# Redesigning a minibinder for a Bacillaceae HTH protein

The target is a helix-turn-helix (HTH) domain-containing protein from Bacillaceae, possibly a single domain of it.

Target sequence: MFITSREKAIIELIVKTSGKHTVHSLSAYLNVSGRTIQRNLKSIEGVLKQHQLELMRTSADGLFISGKNENIYRLIQQLAESEPTDETPEERKLRLLVTLLEEAPLSR

Starting 70-residue binder: PLSDEERRLEQSARTNLSNPRIFNRLMGSGLFKSPREAFEGMLQVMRARRDAARAAANGDYPAAAAALSQ

Modelled complex:
């Protein structure tokens, strides 16, 4: 899965705040142009399709992900383990921790 | 003052960090300033994964996804 850190953050934000963010509000929140957000959303649409999901808009242009909620959860799990093409050191810390915990059994 | 649940998570994190394969990979990565930072990071990830697993076990996948996105 090819995804940038910003695209990962946008997916996670849309899942967390379903229907509450528009292109404009994401642009303001992330401090990037609306054009950049729309380019990121096009790439995100491709990722969502691979997981049987679809990017949708409310009547107020709020962004949400449509599809089985279990598939949304599995996408978020996969994002936590995937290496973004522009991964920061802080993101690498979290991914390394997730990777090692997936390899070790959790205490009962 | 920690709950029994938090004490168990702390013990599990200490157990994982006592494993030389895990400890050496974390500290050898150069990403963590200290074993304490690695321990605190591990607890944070363990807590998120446990909250997500509980939500998923109850069929509440939106809550599970939100827990992992924190």
């Amino acid at each position: 899965m090819f995804i940038t850190s910003r695209e990962k953050a946008i997916i996670e934000l849309i899942v967390k705040t379903s229907g509450k963010h528009t292109v404009h509000s994401l642009s303001a929140y992330l401090n990037v142009s609306g054009r950049t957000i729309q380019r990121n959303l096009k790439s995100i649409e491709g990722v969502l399709k691979q997981h049987q999901l679809e990017l949708m808009r409310t009547s107020a242009d709020g962004l949400f992900i449509s599809g089985k909620n279990e598939n949304i959860y599995r996408l978020i799990q996969q994002l936590a383990e995937s290496e973004p093409t522009d991964e920061t050191p802080e993101e690498r810390k979290l991914r390394l921790l997730v990777t090692l915990l997936e390899e070790a059994p959790l205490s009962r | 003052p920690l709950s029994d649940e938090e004490r168990r998570l702390e013990q599990s994190a200490r157990t994982n960090l006592s494993n030389p394969r895990i400890f050496n990979r974390l500290m050898g990565s150069g990403l963590f300033k200290s074993p304490r930072e690695a321990f605190e990071g591990m607890l944070q990830v363990m807590r998120a994964r446990r909250d997500a697993a509980r939500a998923a076990a109850n069929g509440d996948y939106p809550a599970a996804a939100a827990a992992l996105s924190q």

The target's site is mostly helical. One part includes Leu96, Leu97, Val98, Leu100 and Leu101, bordered by Lys93 and Glu102. Another includes Val15, Ile72, Tyr73 and Ile76.

All structures and outcomes here are computed, and none has been confirmed by experiment. Each variant is compared with the template, the best design up to that point. Mutated residues belong to the binder, and the residues they touch belong to the target.

## P62R

Problem: Pro62, in helix 4, rests against Asn69. What does arginine do here?

Solution: The variant is a better predicted binder and becomes the template. Arg62 only grazes Ser18 and Asn69, while binder Ala65 gains contact with Ile72. Replacing proline may let the helix settle differently.

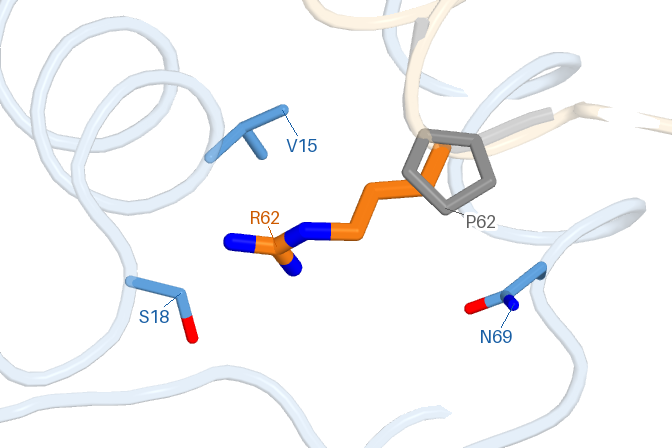
P62R near Val15, Ser18 and Asn69, with the old side chain gray, the new one orange and target residues blue. These views use one predicted model apiece and draw its polar contacts as dashes; only those that persist from model to model count as bonds in the text.

## A66L

Problem: Ala66, in helix 4, brushes Val15. How does the larger leucine fare?

Solution: Predicted affinity is essentially unchanged, so the template stays. Leu66 packs against Val15 and Lys16, but binder Ser69 loses its packing on Glu12, perhaps canceling the gain.

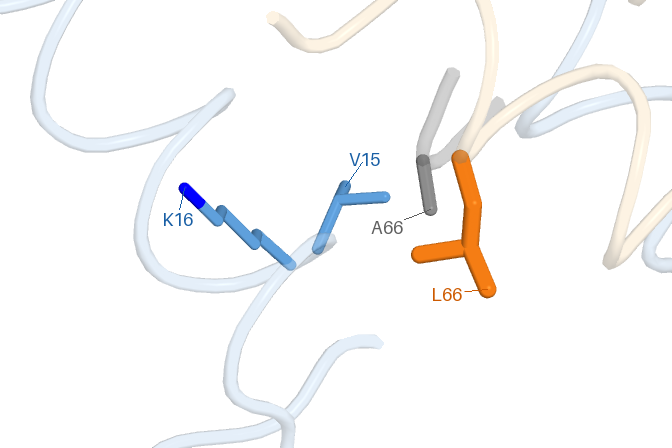
A66L beside target Val15 and Lys16.

## S12D+N16Y+A66L

Problem: In helix 1, Ser12 has no steady contact and Asn16 skims Leu101 and Ala104. Ala66 brushes Val15. What happens when all three change?

Solution: Predicted affinity rises, and all three mutations carry forward. Tyr16 hydrogen-bonds to the backbone of Leu100 and Ala104 and packs on Leu101 and Leu106. Asp12 also meets Leu106, Leu66 repeats its packing, and binder Arg62 hydrogen-bonds to the Val15 backbone. Since A66L alone is neutral, the helix 1 pair probably drives the gain.

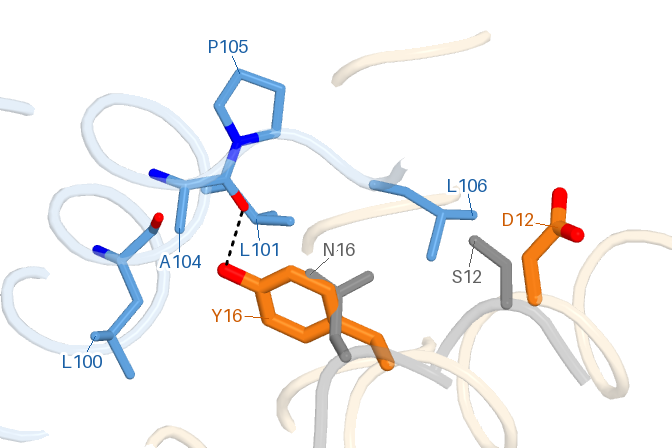
N16Y and S12D with target Leu100, Leu101, Ala104 and Leu106.

## F32W+R49Y+S69Y

Problem: Loop residue Phe32 lies on Lys93 and Leu97. Arg49, in helix 3, packs on Leu101 and forms a salt bridge with Glu102. Ser69, in helix 4, lightly touches Glu12, Val15, Lys16 and Ile76. How do three large aromatics fare?

Solution: The variant comes out far behind in the prediction and cannot be placed reliably. Crowding or loss of the salt bridge could be responsible.

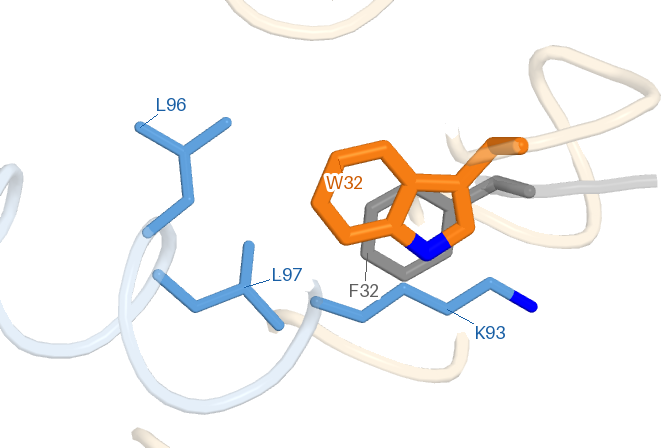
F32W near target Lys93, Leu96 and Leu97.

## Y16D+A53I+A64E

Problem: Tyr16 bonds to the Leu100 and Ala104 backbone and packs on Leu101 and Leu106. Ala53 (helix 3) grazes Tyr73, and Ala64 (helix 4) packs against it. What is the effect?

Solution: Predicted affinity falls sharply, and the binding position becomes uncertain. Carboxylates probably suit neither the leucines nor the Tyr73 ring, though no mutation is tested separately.

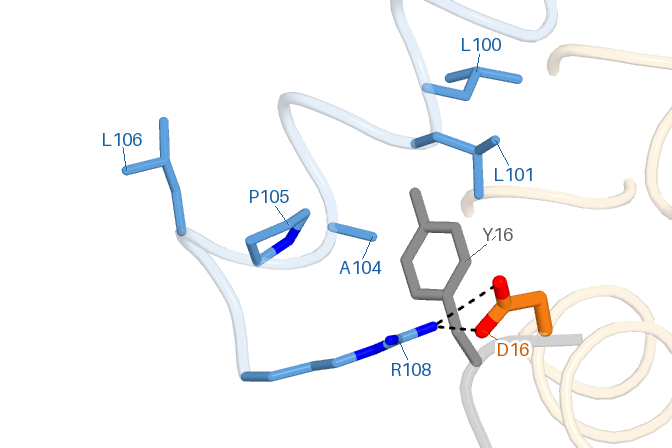
Y16D with target Leu100, Leu101, Ala104 and Leu106.

## Y61D

Problem: Tyr61, in helix 4, packs on Asn69, Glu70 and Tyr73. What does aspartate do?

Solution: This single mutation is computed to be strongly unfavorable. Asp61 holds no steady contact, and binder Arg49, Ala56 and Arg62 lose interactions too, although binder Leu31 gains Leu96. Aspartate likely cannot replace the ring's packing surface, and Glu70 may repel it.

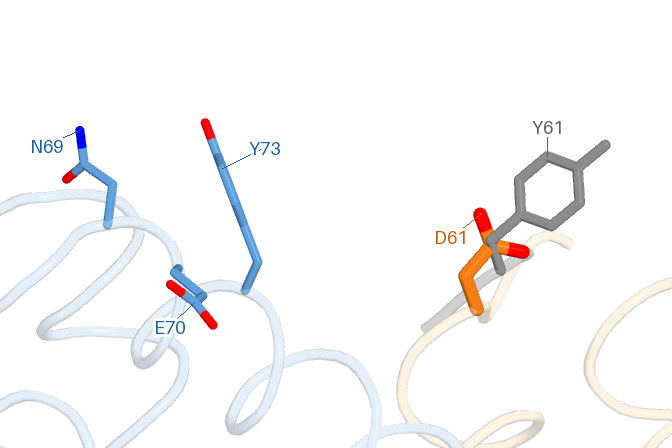
Y61D opposite target Asn69, Glu70 and Tyr73.

## R25K+A38M+S69F

Problem: Arg25, in helix 2, packs on Leu100 and pairs with Glu103. Ala38, in helix 3, skims Leu97, and Ser69 has only glancing contacts. Where does this variant land?

Solution: It comes out level in the prediction and is not kept. Phe69 packs on Glu12, Val15, Lys16 and Ile76, but Lys25 loses the salt bridge and most of its packing, and Met38 finds no stable partner. Gains and losses may balance.

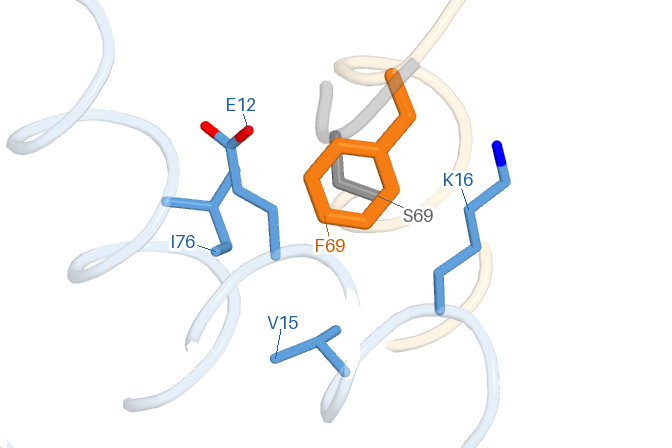
S69F among target Glu12, Val15, Lys16 and Ile76.

## L31V+V45K+R49Q

Problem: Loop residue Leu31 rests on Arg92 and Lys93. Val45, in helix 3, sits on Leu97, Val98 and Leu101, and Arg49 engages Leu101 and Glu102. How does predicted affinity respond?

Solution: Predicted affinity is lower. Val31 keeps both contacts, Lys45 trades Leu101 for Leu94, and Gln49 loses the salt bridge. A charge on the hydrophobic patch and the missing ion pair are both plausible costs.

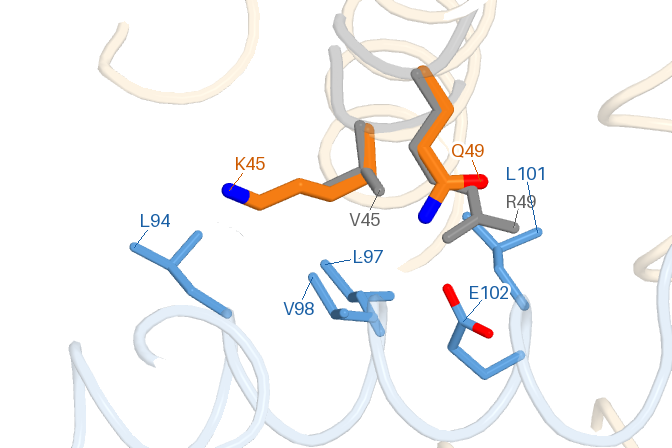
V45K and R49Q with target Leu94, Leu97, Val98, Leu101 and Glu102.

## D12F+L26V+Y61F

Problem: Asp12 touches Leu106. Leu26, in helix 2, covers Leu96, Leu97 and Leu100, and Tyr61 meets Asn69, Glu70 and Tyr73. What do these hydrophobic replacements do?

Solution: Predicted affinity holds steady, and the template stays. Phe61 keeps all three contacts, suggesting the hydroxyl is dispensable. Phe12 and Val26 make only faint contact, and binder Tyr16 loses several interactions. Binder Tyr16 and Met42 both gain Leu100, which may compensate.

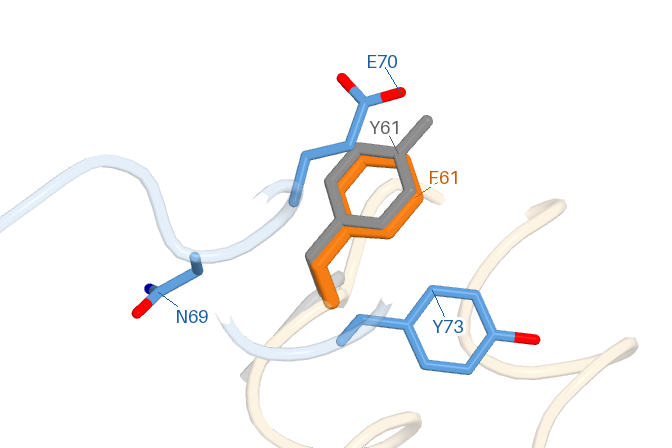
Y61F beside target Asn69, Glu70 and Tyr73.

## R8E+Y61H+S69I

Problem: Arg8, in helix 1, has no steady contact. Tyr61 packs on Asn69, Glu70 and Tyr73, while Ser69 skims its neighbors. How does this combination compare?

Solution: It comes out ahead in the prediction and becomes the template. His61 preserves the ring's contacts, Ile69 packs on Glu12, Val15 and Ile76, and binder Ala52 reaches Tyr73. Glu8 finds no partner. The added packing may explain the gain, but the credit cannot be divided.

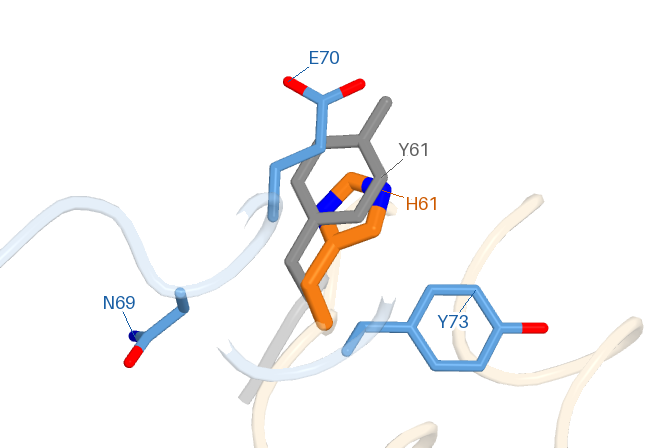
Y61H beside target Asn69, Glu70 and Tyr73.

## L31M+E37D+G41M

Problem: Leu31 rests on Arg92 and Lys93. In helix 3, Glu37 forms a salt bridge with Lys93 while lying near the like-charged Glu90, and Gly41 brushes Leu97. What results?

Solution: The variant is a poorer predicted binder, despite new contacts. Met31 adds Leu96 and a backbone hydrogen bond to Lys93, and Met41 packs on Glu90, Lys93, Leu94 and Leu97. However, the shorter Asp37 loses the salt bridge and binder Val45 loses Val98, which may matter more.

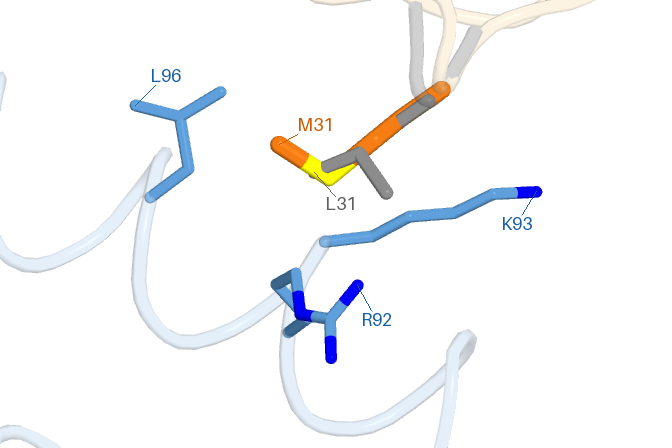
L31M with target Arg92, Lys93 and Leu96.

## R25H+R62G+I69M

Problem: Arg25 engages Leu100 and Glu103, Arg62 bonds to the Val15 backbone and packs on Asn69, and Ile69 contacts Glu12, Val15 and Ile76. What does replacing all three do?

Solution: Predicted affinity is higher, and this becomes the template. Met69 adds Lys16, His25 keeps Leu100, and binder Tyr16 also packs on Leu100. The Glu103 salt bridge and Val15 hydrogen bond disappear, so neither seems essential. Flexible methionine may fit its patch better, though its effect is not isolated.

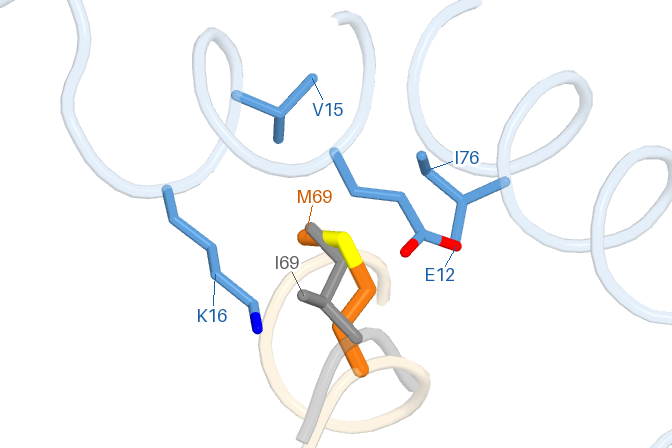
I69M among target Glu12, Val15, Lys16 and Ile76.

## I22F+V45E+L68F

Problem: Ile22 (helix 2) packs on Leu100, Val45 on Leu97, Val98 and Leu101, and Leu68 (helix 4) on Tyr73, Ile76 and Gln77. How does this variant fare?

Solution: It is a much poorer predicted binder, with no dependable docking position. Like lysine earlier, glutamate at position 45 probably clashes with its nonpolar surroundings. Either phenylalanine could also crowd the interface.

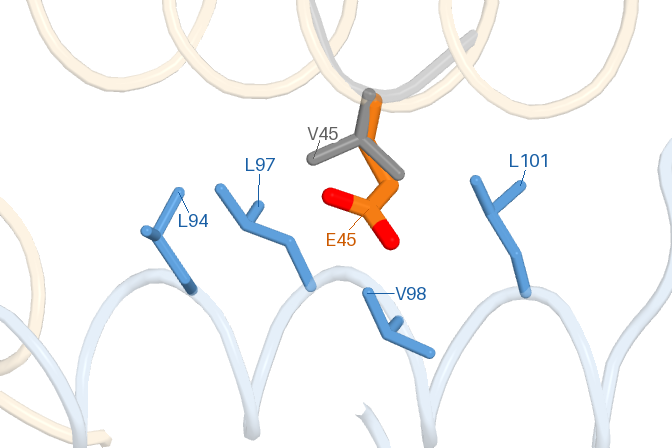
V45E overlaid on the template's pose, with target Leu94, Leu97, Val98 and Leu101.

## E37D+M42T+L68K

Problem: Glu37 pairs with Lys93, Met42 in helix 3 lies across Leu97 and Leu101, and Leu68 rests on Tyr73, Ile76 and Gln77. What follows from these mutations?

Solution: Predicted affinity falls steeply, and no trustworthy complex emerges. Shorter side chains may fail to reach Lys93 and the leucines, while Lys68 would bring charge against Tyr73 and Ile76.

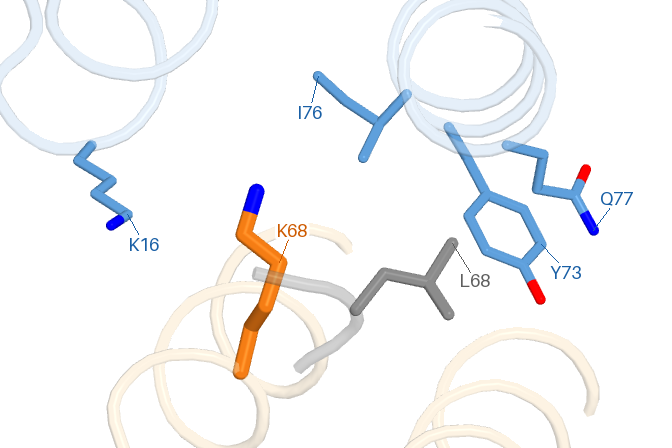
L68K overlaid on the template's pose, with target Tyr73, Ile76 and Gln77.

## F32G+R49P+A65V

Problem: Phe32 contacts Lys93 and Leu97, Arg49 contacts Leu101 and Glu102, and Ala65 in helix 4 sits against Ile72 and Tyr73. What is the outcome?

Solution: The combination is computed to be highly unfavorable, leaving the binder's placement unresolved. Glycine removes a packing ring, proline may distort helix 3 and cannot form the salt bridge, and valine may be too bulky.

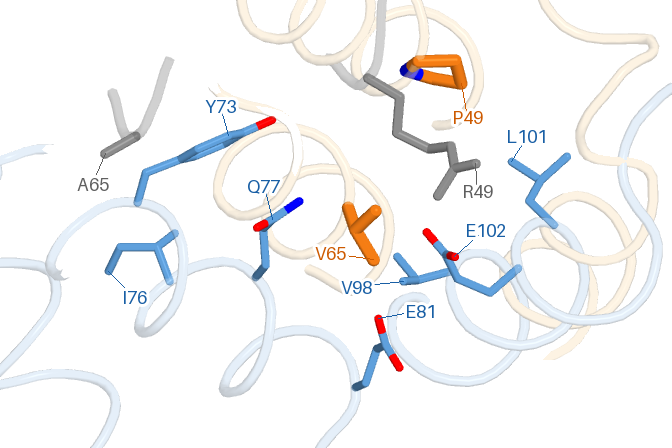
R49P and A65V overlaid on the template's pose, with target Tyr73, Ile76, Leu101 and Glu102.

## L31I+A52V+M69Q

Problem: Leu31 packs on Arg92 and Lys93, Ala52 in helix 3 on Tyr73, and Met69 on Glu12, Val15, Lys16 and Ile76. How do these substitutions compare?

Solution: Predicted affinity is far lower, and the model settles on no reliable arrangement. The contacts do not explain so large a drop, although Val52 might crowd Tyr73 and Gln69 is more polar.

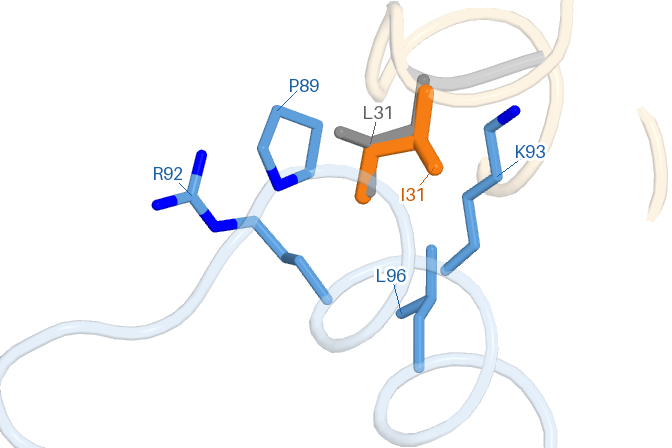
L31I overlaid on the template's pose, with target Pro89, Arg92, Lys93 and Leu96.

## What this target wants

The best design is the R25H+R62G+I69M variant, a far better predicted binder than the start, with a confidently modelled interface. Overall it carries R8E+S12D+N16Y+R25H+Y61H+P62G+A66L+S69M.

Final sequence: PLSDEERELEQDARTYLSNPRIFNHLMGSGLFKSPREAFEGMLQVMRARRDAARAAANGDHGAAALALMQ

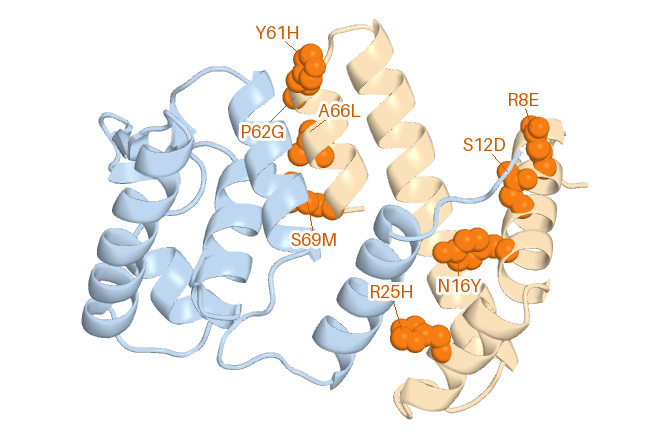
The final complex, with the target pale blue, the binder pale orange and side chains that differ from the start as orange spheres.

The predictions favor hydrophobic cover for the target's leucine-rich helix, supplied by binder Ile22, Leu26, Phe32, Met42, Val45 and Met46. Binder Tyr16 extends that cover and hydrogen-bonds to the target backbone. At the edges, they favor keeping the long charged side chains of binder Glu37 and Arg49, paired with target Lys93 and Glu102.

Around target Tyr73, the favored designs have a ring at binder position 61, leucine at 68 and small alanines at 52, 56, 64 and 65. Binder Leu66 and Met69 add nonpolar packing near target Val15.

The clearest thing to avoid is aspartate at binder position 61. The predictions also disfavor charge at binder positions 16, 45, 64 and 68, and shortening Glu37, although those lessons come from combined mutations. Extra contacts alone do not guarantee higher predicted affinity.